# Designing an antibody Fv against a Coxiellaceae Xcc1710-like protein

The target was an Xcc1710-like domain-containing protein from Coxiellaceae.

Target sequence: MLLTENIGVGNYRIQSYDSKSVLINETLYTSSVVVFPSVLIENWGPKSLEDIKIRHFRSIFSLNPETIILGTGRKFSFLDPEKLELLLQQKIGIECMDTGAACRTYSALNSQGRRVAAALII

Starting Fv, numbered sequentially along each chain: VH: EVQLVESGGGLVQPGGSLRLSCAASGFTISLQWMHWVRQAPGKGLEWVAAIFPLSGATYYADSVKGRFTISADTSKNTAYLQMNSLRAEDTAVYYCSRFSIYYGFDVWGQGTLVTVSS VL: DIQMTQSPSSLSASVGDRVTITCRASQDIRGFLAWYQQKPGKAPKLLIYSASKLYSGVPSRFSGSRSGTDFTLTISSLQPEDFATYYCQQSKSSQFTFGQGTKVEIK

Computed backbone of the complex, before any changes:
Amino acid sequence: MLLTENIGVGNYRIQSYDSKSVLINETLYTSSVVVFPSVLIENWGPKSLEDIKIRHFRSIFSLNPETIILGTGRKFSFLDPEKLELLLQQKIGIECMDTGAACRTYSALNSQGRRVAAALII
Amino acid sequence: EVQLVESGGGLVQPGGSLRLSCAASGFTISLQWMHWVRQAPGKGLEWVAAIFPLSGATYYADSVKGRFTISADTSKNTAYLQMNSLRAEDTAVYYCSRFSIYYGFDVWGQGTLVTVSS
Amino acid sequence: DIQMTQSPSSLSASVGDRVTITCRASQDIRGFLAWYQQKPGKAPKLLIYSASKLYSGVPSRFSGSRSGTDFTLTISSLQPEDFATYYCQQSKSSQFTFGQGTKVEIK
Repeated sequence: MLLTENIGVGNYRIQSYDSKSVLINETLYTSSVVVFPSVLIENWGPKSLEDIKIRHFRSIFSLNPETIILGTGRKFSFLDPEKLELLLQQKIGIECMDTGAACRTYSALNSQGRRVAAALII
Repeated sequence: EVQLVESGGGLVQPGGSLRLSCAASGFTISLQWMHWVRQAPGKGLEWVAAIFPLSGATYYADSVKGRFTISADTSKNTAYLQMNSLRAEDTAVYYCSRFSIYYGFDVWGQGTLVTVSS
Repeated sequence: DIQMTQSPSSLSASVGDRVTITCRASQDIRGFLAWYQQKPGKAPKLLIYSASKLYSGVPSRFSGSRSGTDFTLTISSLQPEDFATYYCQQSKSSQFTFGQGTKVEIK
């Protein structure tokens, strides 16, 4: 397994989403990403909600976000109860919604200066 | 203290319209899943609709799609249910509730009665 | 839609009895199951989340368990305040559904 992490600097803004890609700071991403105001994690790893493991959240925990907005793909779904219990133990909030809604939620909160992480399944 | 207070229920004729309100206090609804759940007299609970106010993401039960619209005004910390083309089978107590991804429906209002009758 | 079938629809029991209520999902819902208690004229109250986890402030005599698509709410020793109607509810799909309810009455 080869993990490549591109950590950018600056204020990352989500400009558009079309179910197959997301446009962030003029760059198009076609694989799952984590968007934080000061950090972008490319090639986050999960291709579907079922692929998510606790390890995928570790880099997000280090950002210490106010909350995680999980974009679950085209259809809304919830993260498995076992994984939710572990996140609850970390005392970090999470909300699940379809990826389009997650993009809109991130954009609204980012424009307010809030420190949230959008973990997007694409 | 976390509270939800529903209002706007009443008597309405079939085919009519009614708008329910759900005022929240003790928390901000903008980042919370807000739901309507109804209960016909002497019957069980039936989920109706959900909204995530900040994004405007909405979901509806098949029984109300196209007739009911859930909405929210974050500046008033209030969710709404616009009910159109009402039918007798829509007669129920309508509860507003918050859905926690961790716990489920952990906060409920007292309910407001909607009666659809000619 | 995912159908939730509760049994029994009602039961009569005495204080101190062990009460068991079951809920069957029409398809696999994993652990996306909650139990609620409702008394006449009141809103429901959350008891159990994630099939088996006790919600804060709920007495330890309440427990939940899962076997495949079958879910069980158990009250180990029924108390006077436990006479109510109980509902299961699935959140696996965005079309949330409740069981039809189980009324627990005093014998």

All structures and binding changes here were predicted by computer, not measured.

## The CDR-H3 tip and its surroundings

The first design carried VH p.Tyr103Trp, enlarging a ring that rested on target Leu88. When this mutation was introduced, predicted binding declined. The tryptophan still reached only Leu88, while neighboring VH Tyr102 lost target Leu87, so the extra bulk may have unsettled the loop.

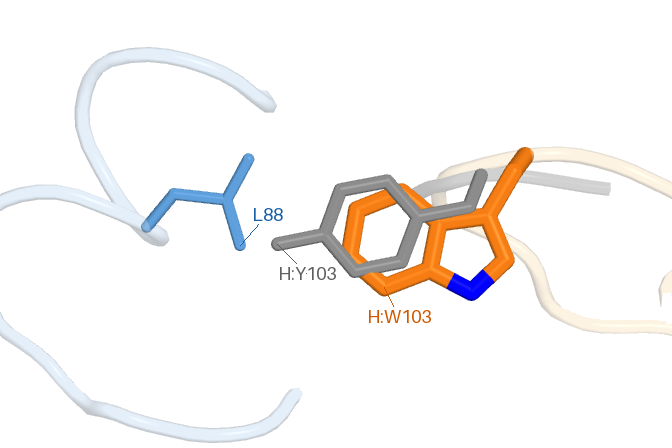
VH p.Tyr103Trp beside target Leu88, with the old side chain gray, the new one orange and the target blue. Here and below, any dashes link polar atoms that lie close in one sampled model; the text follows the consensus of the predictions, so the two can differ.

The next design combined VH p.Leu31Ile, VH p.Tyr102Leu and VL p.Ser50Val. VH Leu31 had touched target Leu109, and VL Ser50 had grazed target Pro81. VH Tyr102 had nestled against target Leu84, Leu87, Leu88 and Ile94 and hydrogen-bonded to the Ile92 backbone. Bearing these substitutions, the Fv was predicted to bind far less strongly, and its placement became uncertain. Losing the tyrosine's ring and hydroxyl was a plausible cause, though the three changes could not be separated.

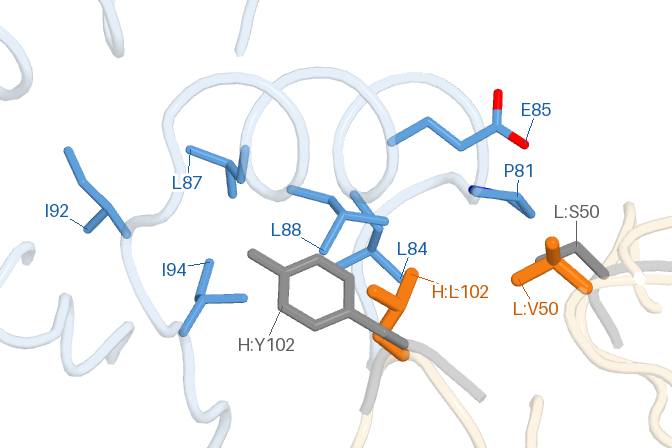
VH p.Tyr102Leu and VL p.Ser50Val near target Pro81, Leu84, Leu87, Leu88, Ile92 and Ile94.

## The rim and the CDR-L1 loop

VL p.Arg30Lys altered a residue that formed a salt bridge with target Asp80. Against the target, this form was predicted to perform about on a par with the parent sequence. Lysine kept the bridge, suggesting that either positive side chain could serve. The mutation was not kept.

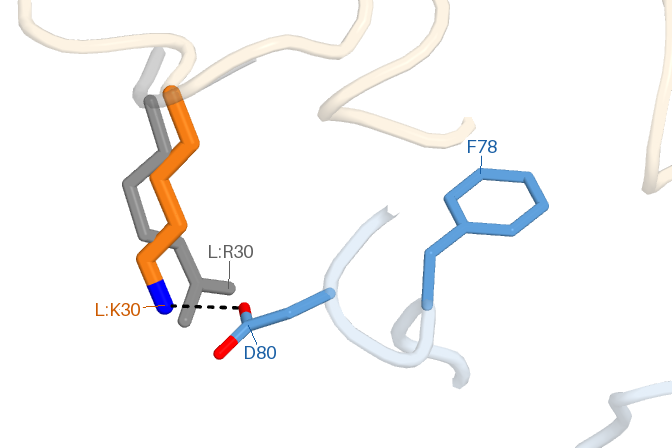
VL p.Arg30Lys near target Phe78 and Asp80.

VL p.Lys53Thr shortened a residue that only brushed target Glu85. When it entered the parent sequence, modelled binding weakened. No reliable pose emerged to explain why, although a long, positive side chain may have suited the nearby acid.

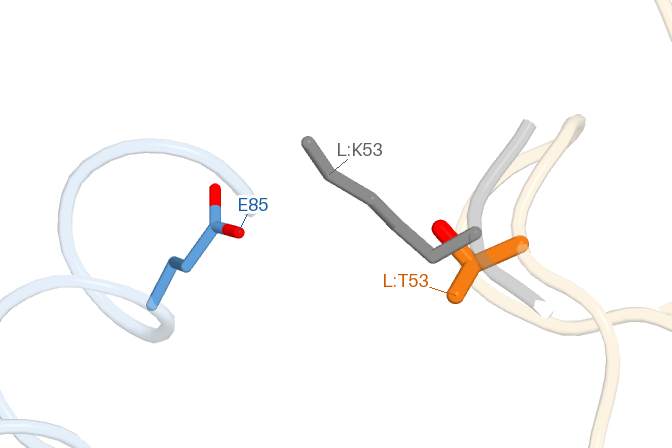
VL p.Lys53Thr beside target Glu85.

VH p.Leu31Ile was then tested alone, at the contact with target Leu109. With this substitution, the Fv was expected to bind with essentially unchanged strength. Isoleucine made the same hydrophobic contact, so it was unlikely to explain the earlier triple mutant's decline by itself. Leucine stayed.

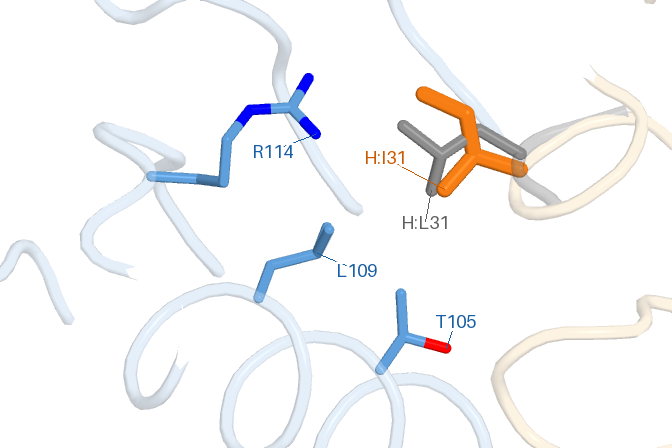
VH p.Leu31Ile near target Thr105, Leu109 and Arg114.

VL p.Phe32Arg replaced a ring lying across target Phe78, Leu79, Asp80 and Pro81. In the prediction, this form performed far better than the parent sequence and took its place. Arginine touched only Phe78 and Pro81, with no salt bridge to Asp80. Elsewhere, VH Trp33 traded its hydrogen bond to the target Cys96 backbone for one to Glu95, and VH Ser55 shifted from target Ala101 to Thr105. The contacts did not readily explain the gain, but removing a rigid ring may have let the Fv settle more comfortably.

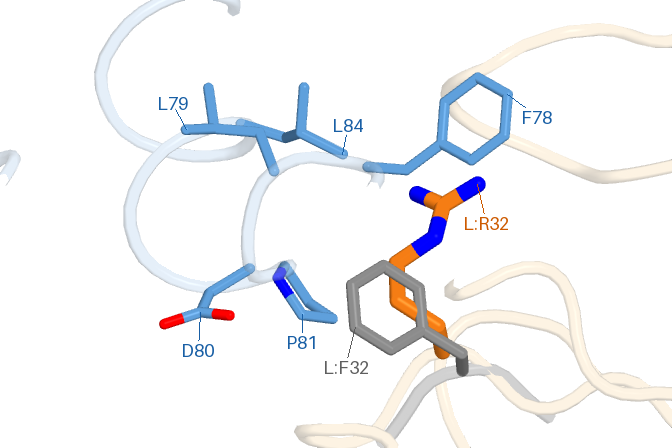
VL p.Phe32Arg near target Phe78, Leu79, Asp80, Pro81 and Leu84.

Next door, VL p.Gly31Phe added a ring where glycine had scarcely reached target Pro81. When it was introduced, computed binding declined. The ring met Pro81, but VL Arg32 lost that contact, VL Arg30 lost its packing against target Asp80, and VL Lys92 lost a backbone hydrogen bond to target Phe78. The newcomer seemed to have displaced its neighbors.

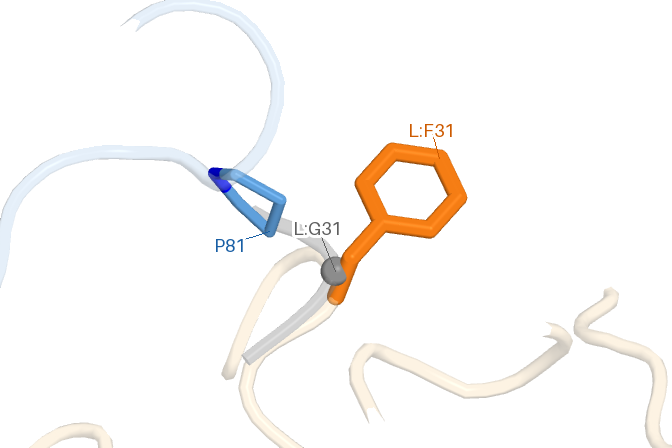
VL p.Gly31Phe beside target Pro81.

## The heavy-chain edge and its VL counterpart

VH p.Leu31Phe put an aromatic residue at the contact with target Leu109. Bearing it, the Fv was predicted to bind about as strongly as before, and the parent sequence stood. Phenylalanine touched the same leucine, so this position appeared to accept several hydrophobic shapes without rewarding size.

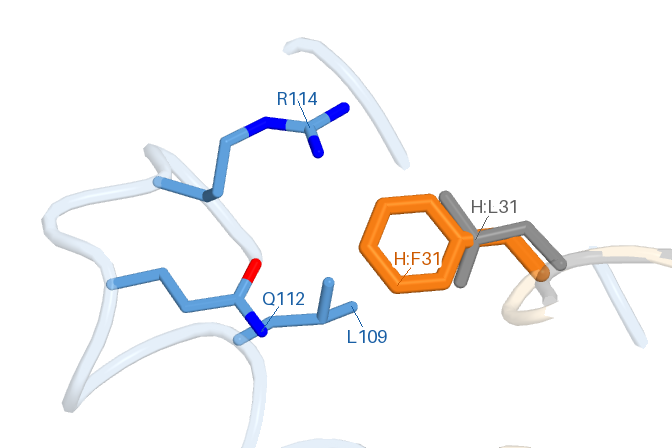
VH p.Leu31Phe near target Leu109, Gln112 and Arg114.

VH p.Ser55Ala removed the hydroxyl from a residue that touched and hydrogen-bonded to target Thr105. This form outperformed the parent sequence in the prediction and was carried forward. Alanine sat against target Ala101, and its backbone hydrogen-bonded to target Arg104. VH Trp33 also regained its bond to the target Cys96 backbone, and VH Tyr103 regained target Leu88. A methyl group probably fitted this helix face more snugly than serine had.

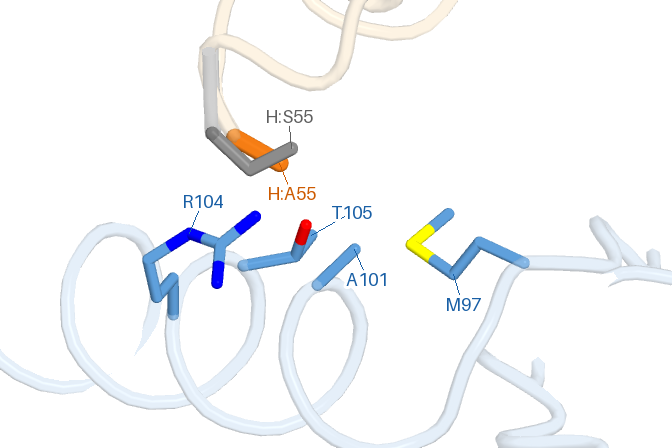
VH p.Ser55Ala near target Met97, Ala101, Arg104 and Thr105.

The following design brought together VH p.Tyr59His, VL p.Arg30Lys and VL p.Arg32Ala. VH Tyr59 had leaned on target Phe76 and hydrogen-bonded to Asp98. VL Arg30 had formed a salt bridge with target Asp80, and VL Arg32 had touched target Phe78 and Pro81. When all three were introduced, predicted binding improved, making this the new parent sequence.

Histidine kept only Phe76, alanine kept only Pro81, and lysine merely skimmed Asp80 and Pro81. These sparser contacts did not explain the gain, and no single mutation could be credited. Still, alanine's tolerance at VL 32 fitted the idea that shedding phenylalanine had mattered more than adding a charge.

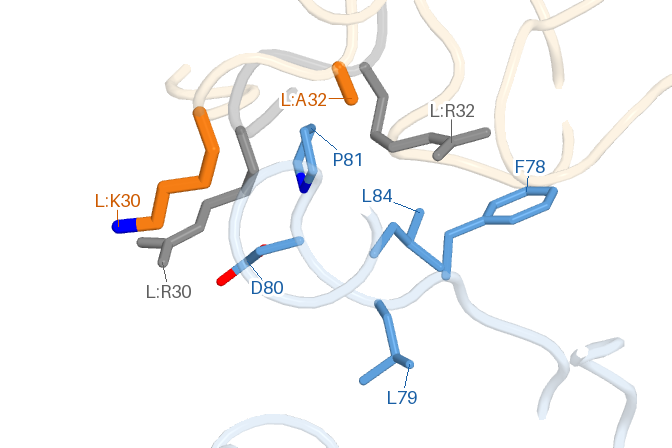
VL p.Arg32Ala and VL p.Arg30Lys near target Phe78, Leu79, Asp80, Pro81 and Leu84.

## CDR-H2 and CDR-H3 against the helices

VH p.Ala55Glu placed an acid where alanine had met target Ala101 and Arg104. With this substitution, the Fv was predicted to bind far less strongly. Glutamate touched both residues and even formed a salt bridge with Arg104, but the backbone hydrogen bond disappeared. Fitting a long, charged side chain here probably cost more than the ion pair returned.

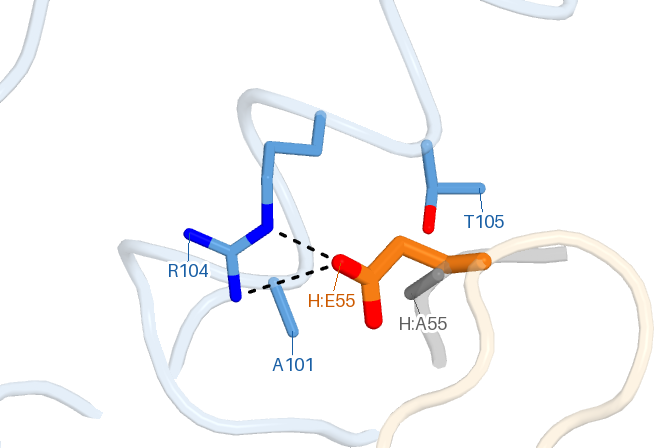
VH p.Ala55Glu near target Ala101, Arg104 and Thr105.

VH p.Tyr102Met changed the residue that spanned target Leu84, Leu87, Leu88 and Ile94 and bonded to the Ile92 backbone. Against the target, this form was computed to perform worse than the parent sequence. Methionine reached only Leu88, which VH Tyr103 no longer touched. Hydrophobicity alone seemed insufficient, since tyrosine offered both a broad ring to cover the patch and a hydroxyl to anchor it.

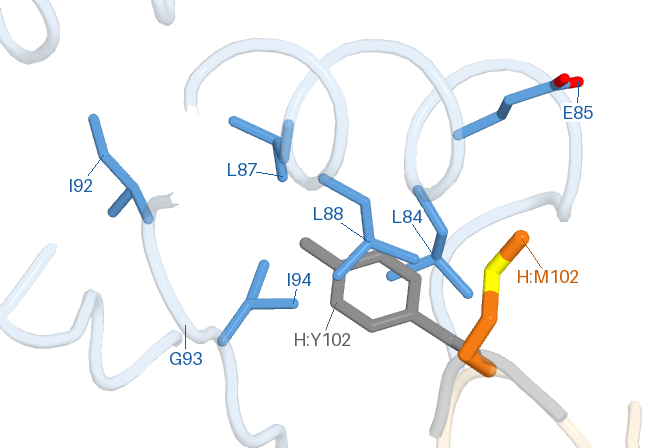
VH p.Tyr102Met near target Leu84, Leu87, Leu88, Ile92 and Ile94.

VH p.Ala55Leu tried a larger nonpolar residue at the site facing target Ala101 and Arg104. When it was introduced, predicted binding fell steeply, and the model could not place the Fv with confidence. Since charged glutamate and greasy leucine both fared much worse than alanine, size was the likeliest shared problem.

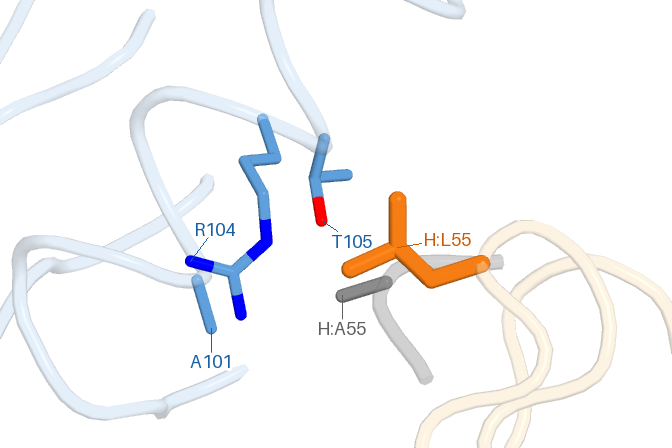
VH p.Ala55Leu near target Ala101, Arg104 and Thr105.

## The VL framework and nearby loops

VL p.Tyr49Met changed a framework residue in glancing contact with target Glu85. Bearing it, the Fv was expected to bind much less strongly. Methionine found no stable partner on the target, while VH Ile101 lost target Glu95 and VH Tyr103 lost target Leu88. The tyrosine may have been propping up CDR-H3, a role its faint direct contact would not reveal.

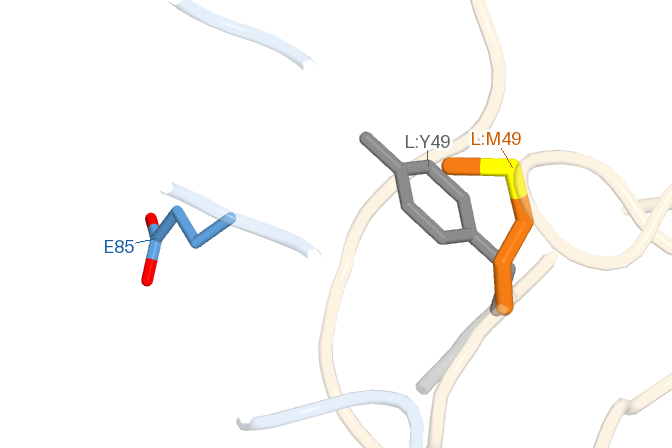
VL p.Tyr49Met beside target Glu85.

Another design combined VH p.Leu31Ile, VL p.Ser50Ile and VL p.Ser91Tyr. VH Leu31 had rested on target Leu109, while VL Ser50 and VL Ser91 had lightly touched target Pro81 and Phe78, respectively. This form was predicted to perform worse than the parent sequence. VH Ile31 kept Leu109 and both new VL side chains pressed on Pro81, but VL Lys92 lost its salt bridge to target Asp80 and VH Ile101 lost target Glu95. Because VH p.Leu31Ile had been neutral in an earlier background, crowding by the VL pair was the likelier cause.

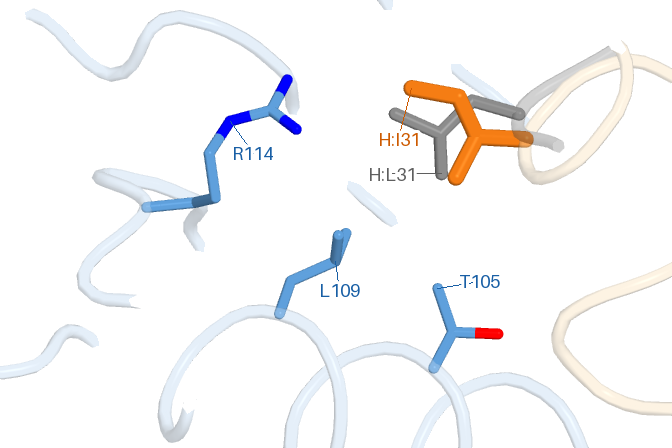
VH p.Leu31Ile near target Thr105, Leu109 and Arg114.

## What the target wanted

The best design carried VH p.Ser55Ala, VH p.Tyr59His, VL p.Arg30Lys and VL p.Phe32Ala. It had a confidently modelled interface and was predicted to bind far better than the starting Fv.

Final sequence: VH: EVQLVESGGGLVQPGGSLRLSCAASGFTISLQWMHWVRQAPGKGLEWVAAIFPLAGATHYADSVKGRFTISADTSKNTAYLQMNSLRAEDTAVYYCSRFSIYYGFDVWGQGTLVTVSS VL: DIQMTQSPSSLSASVGDRVTITCRASQDIKGALAWYQQKPGKAPKLLIYSASKLYSGVPSRFSGSRSGTDFTLTISSLQPEDFATYYCQQSKSSQFTFGQGTKVEIK

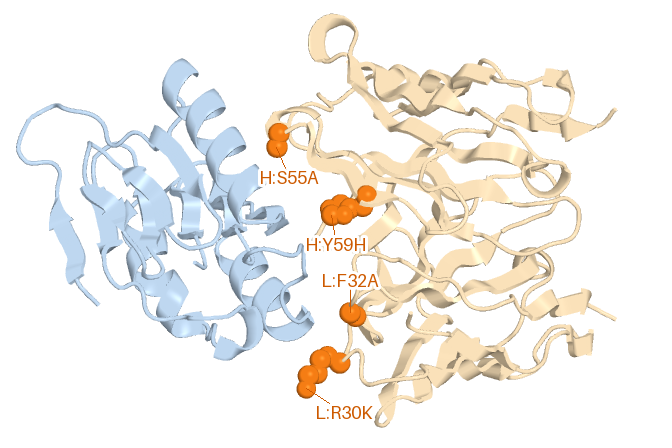
The final complex, with the target pale blue, the Fv pale orange and the side chains that differ from the start as orange spheres.

The predictions favored a hydrophobic CDR-H3 tip over the target patch formed by Leu84, Leu87, Leu88 and Ile94. Tyrosine was preferred at both VH 102, where it also bonded to the target backbone, and VH 103. Several positions were never varied but carried much of the modelled interface: VH Ile101 on that patch, VH Trp33 and Phe52 around target Met97, VH Leu54 on target Ala108 and Leu109, and VH Phe99 and VL Phe96 on target Phe78.

Around this core, the predictions favored alanine at VH 55 and arginine or alanine over phenylalanine at VL 32. They also favored keeping VL Tyr49 and VL Lys53 near target Glu85, while VL Lys92 supplied the final salt bridge to target Asp80. VH 31 accepted leucine, isoleucine or phenylalanine.

The changes to avoid were long side chains at VH 55, aliphatic replacements for VH Tyr102 or VL Tyr49, and added bulk around target Pro81. Against this target, a new contact often came at the expense of existing ones.